Design review of an antibody Fv against a YwqK family antitoxin

The target is a toxin-antitoxin system YwqK family antitoxin from Planctomycetota, possibly a single domain of it.

Target sequence: MDAKWLDRDRIDTEIRTVDFSTLIYDHDFGIYCCHGEPFTGVSCGRHADGKLQSIVHHAEGQITGVSVAWYPNGQIKHYSEMHSDTLHGLHMEWANDGTKSTEQRYRRGELLTA

Starting Fv, numbered sequentially along each chain: VH: EVQLQQSGPVLVKPGASVKISCKASGYTRRRNIMHWVRQSNGKSLEWIGRIDAGNGETSYKHNFKDKASLTVDKSSSTAYMELHSLTSEDSAVYYCARNELSYWGQGTTLTVSS VL: QAVVTQESALTTSPGETVTLTCRSSTGLIIYLYGANWVQEKPDHLFTGLIAGSRTRIPGVPARFSGSLIGDKAALTITGAQTEDEAIYFCALHVNKKSVFGGGTKLTVL

Predicted structure:
């Protein structure tokens, strides 16, 4: 995992996003759309204080790439590598105090053995 | 406008196999996922698995991997679930549901009785 | 593995706003994977209400809305009606698999 994802404020400055609430979910296709087209780009969610809650990379309306979430205190909560709405690559989780609780690797949604 | 018609109720003995059908009308051509779900004793829903009618790809809940086999017949717009090695614990109402659980079949009652 | 938790029962009155919640036991972020809401009325009548956490299925009354609140998915009924008395299931989708919650029995008195 690139260490930059630990720094929520740097990510908010460096990555252009759209608010996740502006995307329209097409329930027949199972994809996220922007202006009637499958979305490619980065969406975000925000805590009540306006700080990043999450960022999600999309390609052609599916979740593909890095997805990250942070606790309200700025501590990283989740890091996931995704392909076509499915875990593919590294998946990590932390507790609110910064203690790492999970480090796993997936291939096409299946957990690889350590 | 989407309608899902399931096959009728089934009474079988333990050890038997059964095949339940779910015929779709008003089918879209973009994405066609069929989920299978059961409801035992009137309350909880249990997701069994799903099939992508376009490419035949399946995904199952772990404990149903050897119990259920999902197939589709594209020419008739019909999905099938075969249940194997039935026991009285498999007695339930079985449902098909389309895409994002948007549209549901009427249910198929399966009774496994000695 | 993942357990989806919902309130077992809620009671409301006609005209009130009520919110049902749905949470995953694994700590997965619901907005990554989306949540679906399904209504069960008497005689096993199942109707999809919400897909992708927030999108109302065509034909569903406008009083039903879906949202994400913190780490929970929420179904809000604004101005509950007596016909809304039903069981409401949440389903979470993760890695091409789905997990149902235990359902919330909503009583409208």
């Amino acid at each position: 995992m690139d260490a930059k994802w630990l720094d929520r404020d740097r990510i908010d400055t460096e990555i252009r996003t759209v608010d996740f609430s502006t995307l329209i979910y097409d329930h027949d296709f199972g994809i996220y759309c922007c202006h009637g087209e499958p979305f490619t780009g980065v969406s975000c969610g925000r805590h009540a204080d306006g700080k990043l809650q999450s960022i999600v990379h999309h390609a052609e309306g599916q979740i593909t790439g890095v997805s990250v979430a942070w606790y309200p205190n700025g501590q990283i909560k989740h890091y996931s590598e995704m392909h076509s709405d499915t875990l593919h690559g590294l998946h990590m989780e932390w507790a609110n105090d910064g203690t790492k609780s999970t480090e796993q690797r997936y291939r096409r949604g299946e957990l690889l053995t350590a | 406008e989407v309608q899902l018609q399931q096959s009728g109720p089934v009474l079988v003995k333990p050890g038997a196999s059964v095949k339940i059908s779910c015929k779709a009308s008003g089918y879209t051509r973009r994405r066609n996922i069929m989920h299978w779900v059961r409801q035992s004793n009137g309350k909880s829903l249990e997701w069994i698995g799903r099939i992508d009618a376009g490419n035949g790809e399946t995904s199952y809940k772990h404990n149903f991997k050897d119990k259920a086999s999902l197939t589709v017949d594209k020419s008739s717009s019909t999905a099938y679930m075969e249940l194997h090695s039935l026991t009285s614990e498999d007695s339930a109402v079985y449902y098909c549901a389309r895409n994002e659980l948007s549209y549901w079949g009427q249910g198929t009652t399966l009774t496994v009785s000695s | 593995q993942a357990v989806v938790t919902q309130e077992s029962a809620l009671t409301t009155s006609p005209g009130e706003t009520v919110t049902l919640t749905c949470r995953s036991s694994t700590g997965l972020i619901i907005y990554l994977y989306g949540a679906n809401w399904v209504q069960e009325k008497p005689d096993h009548l199942f109707t999809g209400l919400i897909a992708g956490s927030r999108t109302r299925i065509p034909g569903v009354p406008a009083r039903f809305s879906g949202s994400l609140i913190g780490d929970k998915a929420a179904l809000t009924i604004t101005g509950a009606q007596t016909e809304d008395e039903a069981i409401y299931f949440c389903a979470l989708h993760v890695n091409k698999k789905s997990v149902f919650g235990g359902g919330t029995k909503l009583t409208v008195l």

Every structure and binding outcome here comes from computation, not from experiment.

The first step combines heavy-chain N32S with light-chain R54L. N32 has no lasting target contact, while R54 rests against target F20 and S21 and hydrogen-bonds to the F20 backbone. Predicted binding is stronger, and the pair enters the working design. S32 grazes target D28, and L54 keeps the packing without the hydrogen bond. Leucine may suit the nonpolar F20 ring better than a charged group, though either change could be responsible.

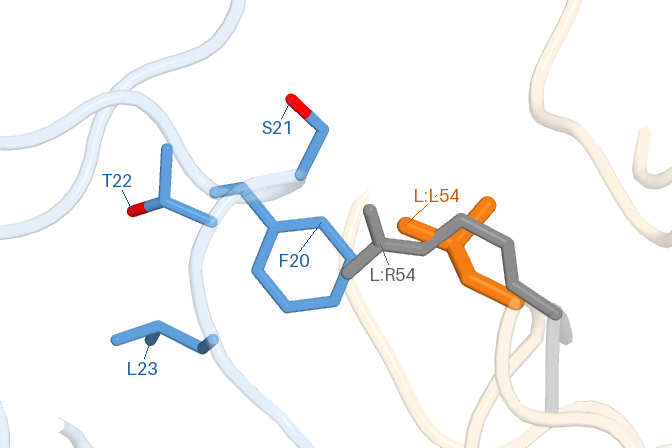
Light-chain R54L beside target F20, S21 and L23, with the old side chain gray, the new one orange and target residues blue. The close-ups each come from a single predicted structure, whose polar contacts are dashed; the text goes by what most predictions agree on, which may be fewer bonds.

Next comes light-chain Y33A+N95D. Y33 brushes target Y32 and I63; N95 lies against target L87 and G109 and bonds to the L87 backbone. The pair is computed to be unfavorable and is dropped. A33 only skims target Y32, while D95 gains a backbone bond to target D85 but stops packing against L87. Losing a ring, or bringing a negative charge near D85, may be the cost.

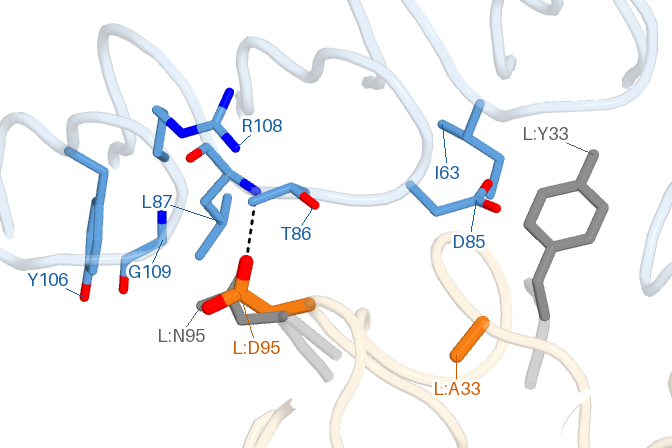
Light-chain Y33A+N95D with target I63, D85, L87 and G109.

Heavy-chain N99D is then tried with light-chain Y33Q. N99 hydrogen-bonds to target H27 and D28, and Y33 has only its glancing contacts. This is predicted to diminish binding, so neither is kept. Q33 reaches the target D85 backbone, but D99 loses the asparagine's bonds and puts its carboxylate close to target D28. Repulsion between those acids is a plausible cause.

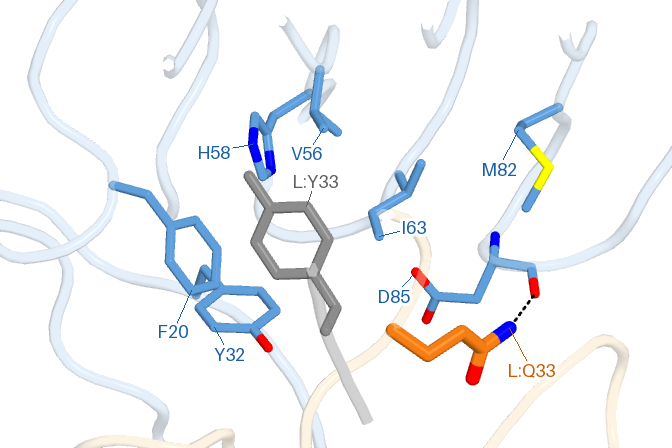
Light-chain Y33Q with target Y32, I63 and D85.

Light-chain I29F+G34K alters two little-used positions: I29 makes no consistent contact, and G34 just reaches target Y32. Predicted binding is much stronger, and both are carried forward. F29 settles against target S54, A69 and H78, its backbone bonding to H78. K34 forms a salt bridge with target D85 and hydrogen-bonds to target Y25 and the G30 backbone. A ring covering small strand residues and a long cation meeting an acid both look useful, but their shares cannot be separated.

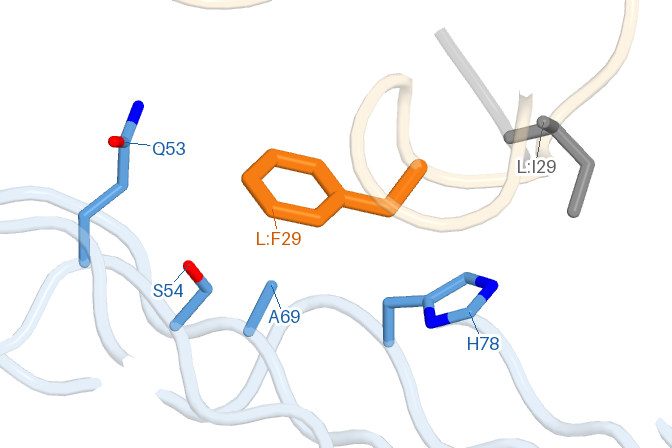
Light-chain I29F with target Q53, S54, A69 and H78, the old binder overlaid on the new pose.

In light-chain L28I+Y31K, the leucine being replaced touches target L87, while the tyrosine lies against target F20 and G45 and bonds to Q53. Predicted binding is about the same, and the working design stands. I28 retains L87, and K31 contacts target F20 and V56 while bonding to Q53 and S54. Lysine's long stem and polar tip seem able to stand in for tyrosine.

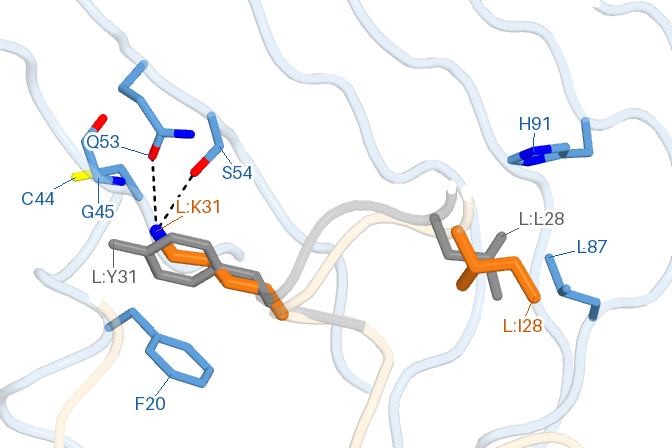
Light-chain L28I+Y31K with target F20, Q53, S54 and L87.

The following step trims two side chains, with heavy-chain I33V and light-chain T55S. I33 does not engage the target, whereas T55 touches target Y25 and bonds to its backbone. The pair is predicted to be harmless but is not adopted. V33 remains out of contact and S55 preserves both interactions, so the threonine methyl appears dispensable.

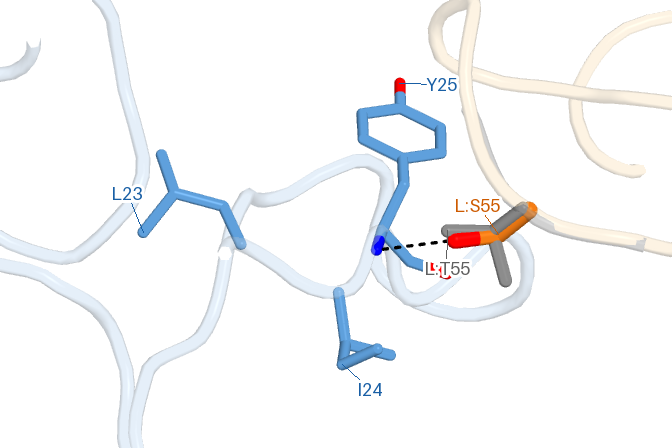
Light-chain T55S with target L23, I24 and Y25.

Heavy-chain R31E+Y103S is combined with light-chain L54M. R31 leans on target F29, Y103 on target H27, and L54 on target F20, S21 and L23. The set is computed to be strongly unfavorable and is discarded. E31 and S103 both lose the target, and M54 lets go of L23. A new salt bridge from heavy-chain R98 to target D28 does not compensate. Reduced cover over the H27 to F29 loop, plus an added acid near it, may explain the drop.

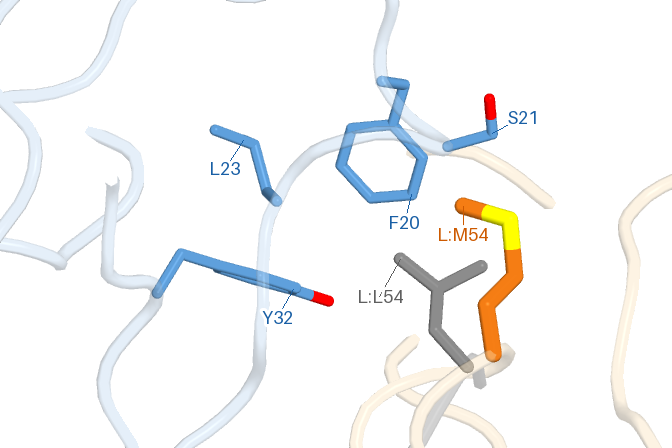
Light-chain L54M with target F20, S21 and L23.

Light-chain G27N+Y33F follows. G27 sits at the fringe of target H78, H91 and E93, and Y33 brushes target Y32. Predicted binding hardly moves, so both are left out. N27 now rests against E93, and F33 grazes Y32 as before. The tyrosine hydroxyl looks unnecessary; whether the ring matters stays open, since alanine and glutamine there came with other changes.

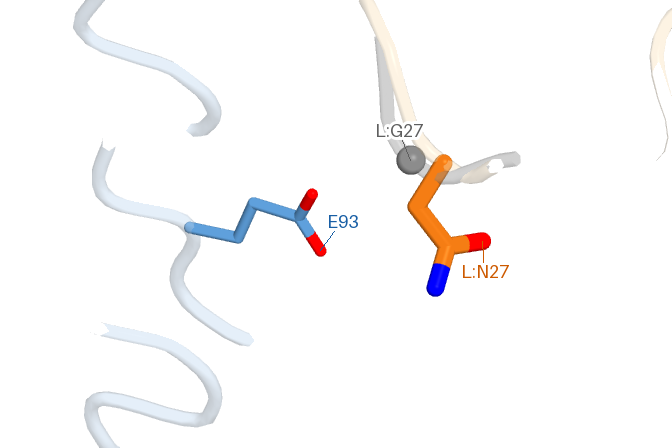
Light-chain G27N beside target E93.

Light-chain Y31F+N95S revisits Y31, which bonds to target Q53 and touches F20 and G45, and N95, which lies against target L87 and G109 and bonds to both backbones. The step is computed to be neutral and is set aside. F31 trades its bond for packing along target G45, Q53 and S54. S95 keeps the L87 bond and shifts toward target D85 and T86. Alternative contacts apparently offset those lost.

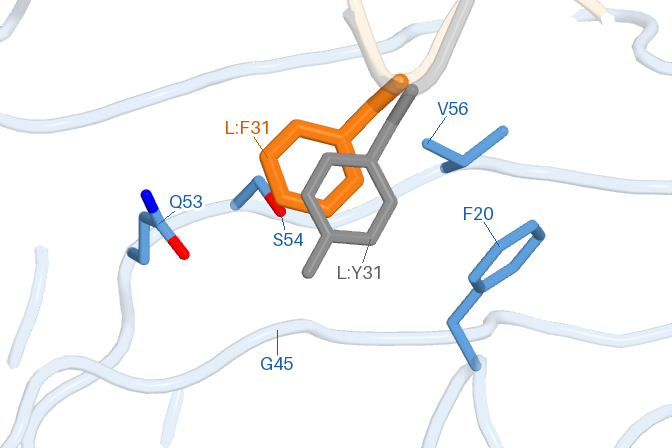
Light-chain Y31F with target F20, G45, Q53 and S54.

Light-chain F29W+Y31W+A51I enlarges three side chains. F29 covers target S54, A69 and H78, Y31 meets target F20, G45 and Q53, and A51 touches target Y25. Predicted binding is much weaker, and the set is rejected. Both tryptophans retain the packing, and I51 adds target H27. However, hydrogen bonds vanish from light-chain 29 to target H78, light-chain 31 to target Q53, light-chain K34 to target G30, and heavy-chain N99 to target D28. The combined bulk probably disturbs the fit.

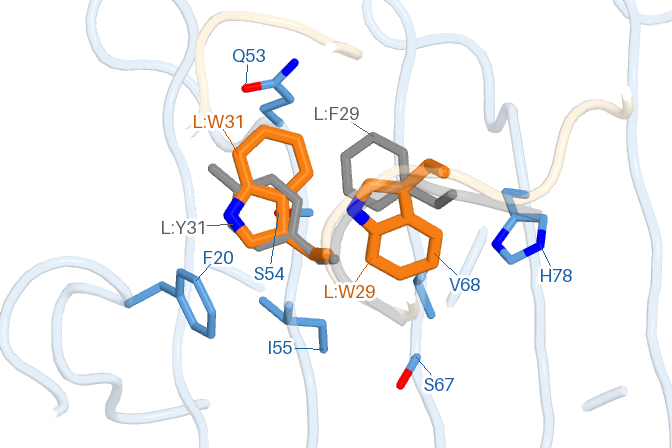
Light-chain F29W+Y31W with target F20, Q53, S54 and H78.

Heavy-chain R30T+E100S comes with light-chain L28I. R30 lies against target D28 and F29, forming a salt bridge with D28; E100 touches target Y25 and H27 and bonds to Y25; L28 contacts target L87. The step is predicted to boost binding, and all three join the working design. T30 only grazes target F29, I28 keeps L87, and S100 bonds to the target H27 backbone. Heavy-chain N99 also gains packing and a backbone bond at target D28. Smaller, uncharged residues may let this acidic loop sit closer, though no change is isolated.

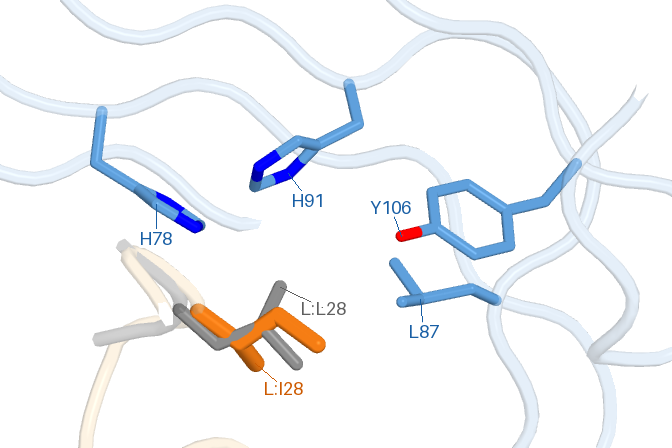
Light-chain L28I with target H78, L87, H91 and Y106.

Heavy-chain S100R is next paired with light-chain A51E. S100 touches and bonds to target H27, and A51 lies against target Y25 and H27. This is predicted to be very harmful and is not retained. E51 keeps the alanine's partners, but R100 leaves H27 to bond with Y25. Heavy-chain S102 loses its bond to target H27, and heavy-chain N99 loosens its hold on target D28. Two long, charged side chains likely crowd this spot.

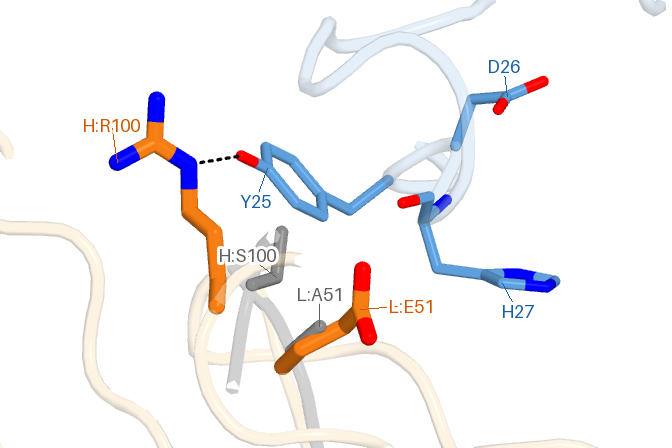
Heavy-chain S100R and light-chain A51E with target Y25, D26 and H27.

Heavy-chain R31W and light-chain K97R replace an arginine touching target F29 and a lysine salt-bridged to target E110. Predicted binding is essentially unchanged, and the working design stays. R97 preserves the bridge, suggesting that either cation serves. W31 loses the target, so that contact alone seems unlikely to explain the earlier drop involving R31E.

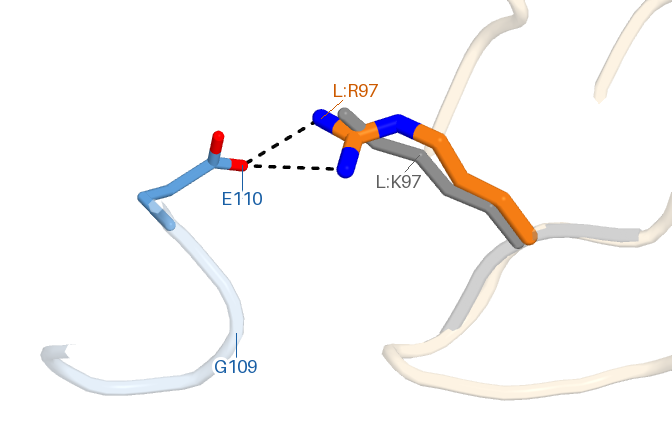
Light-chain K97R with target G109 and E110.

Light-chain L32F+P58H changes a leucine nestled among target V56, I63, S67 and M82 and a proline resting against target H27. The pair is computed to be unfavorable and is dropped. F32 keeps S67 and M82 and reaches target S80, but gives up V56 and I63, while H58 makes no lasting contact. A flat ring may fit the aliphatic patch poorly, and uncovering H27 may also contribute.

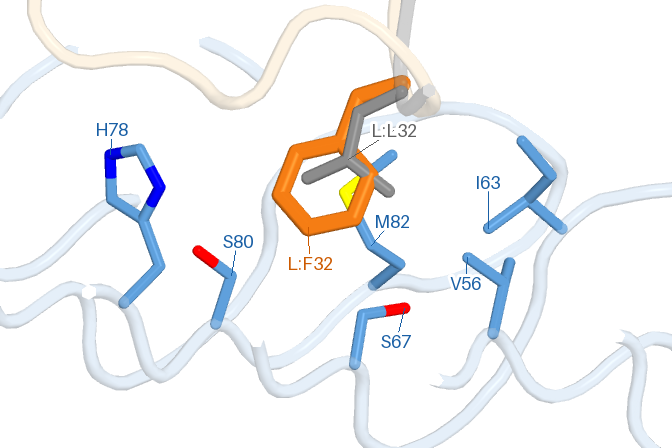
Light-chain L32F with target V56, I63, S67, S80 and M82.

Heavy-chain N99Y is joined by light-chain I28A+L54V. N99 bonds to the side chain and backbone of target D28, I28 touches target L87, and L54 spans target F20, S21 and L23. Predicted binding is weaker, so none is kept. Y99 lies against target F29 and G30 without those bonds, A28 merely skims target H78, and V54 holds only F20. The shorter light-chain residues plausibly sacrifice useful nonpolar contact, although the tyrosine may share the cost.

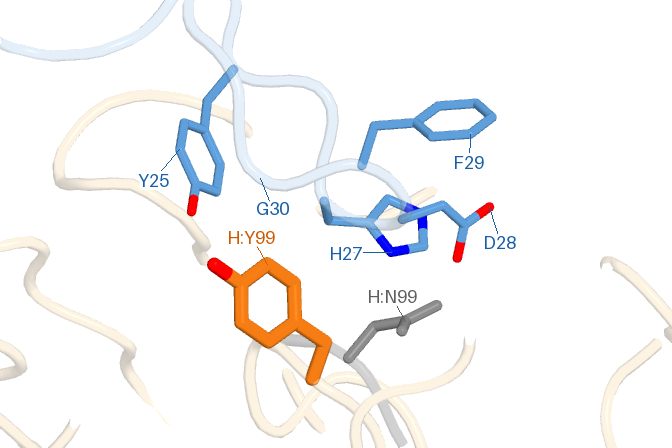
Heavy-chain N99Y with target H27, D28, F29 and G30.

Heavy-chain R29Y+N99Q exchanges an arginine that brushes target F29 and the asparagine bonded to target D28. The pair is predicted to be harmless, with no gain, and is not adopted. Y29 sits clear of the target, and Q99 only skims target H27 through G30. The D28 bonds therefore look dispensable here; the contacts do not show why losing them costs so little.

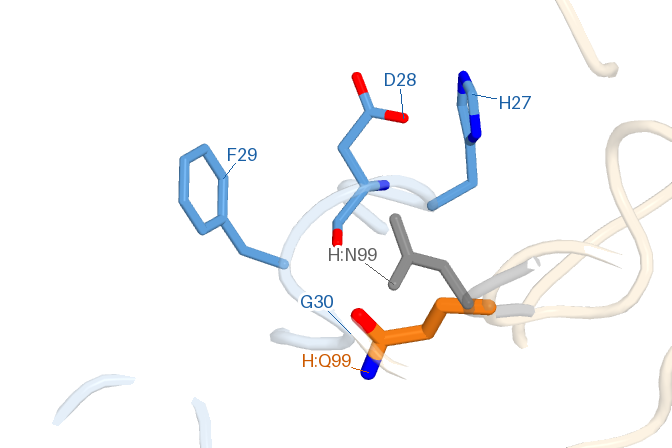
Heavy-chain N99Q with target H27, D28, F29 and G30.

The best design overall carries heavy-chain R30T+N32S+E100S and light-chain L28I+I29F+G34K+R54L. Its predicted binding is much stronger than the starting Fv's, and its interface is modelled with confidence.

Final sequences: VH: EVQLQQSGPVLVKPGASVKISCKASGYTRTRSIMHWVRQSNGKSLEWIGRIDAGNGETSYKHNFKDKASLTVDKSSSTAYMELHSLTSEDSAVYYCARNSLSYWGQGTTLTVSS VL: QAVVTQESALTTSPGETVTLTCRSSTGIFIYLYKANWVQEKPDHLFTGLIAGSLTRIPGVPARFSGSLIGDKAALTITGAQTEDEAIYFCALHVNKKSVFGGGTKLTVL

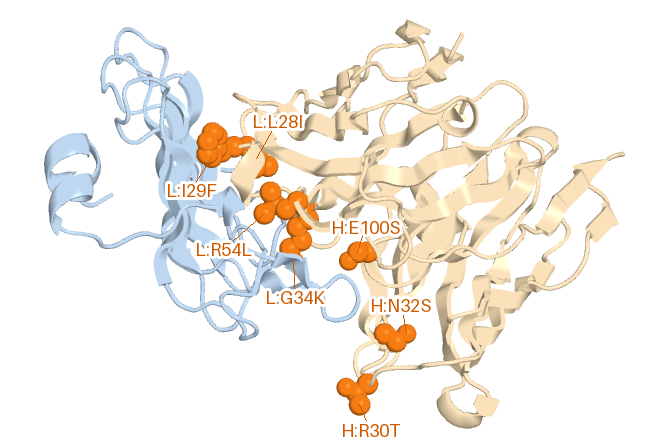
The final complex, with the target pale blue, the binder pale orange and side chains that differ from the start as orange spheres.

The predictions favor a light chain that covers the target's strands with moderately sized nonpolar groups and answers its acids with cations. Light-chain F29 over target S54, A69 and H78, together with light-chain K34 at target D85 and Y25, gives the largest computed gain. Leucine suits light-chain 32, among target V56, I63 and M82, and light-chain 54, beside target F20. Light-chain 28 takes leucine or isoleucine against target L87, and light-chain 97 takes lysine or arginine opposite target E110. Light-chain 31 tolerates tyrosine, phenylalanine or lysine, while small polar residues at light-chain 55 and 95 bond to the target backbone.

Around target Y25, H27 and D28, the predictions favor compact, uncharged residues: an amide at heavy-chain 99, serine at heavy-chain 100 and 102, and alanine at light-chain 51, with heavy-chain Y103 and light-chain P58 covering H27. They disfavor new acids near target D28 or D85, crowding at target Y25 and H27, paired tryptophans at light-chain 29 and 31, and shortening light-chain 28 and 54. Because every step bundles changes, these preferences remain inferences from combinations.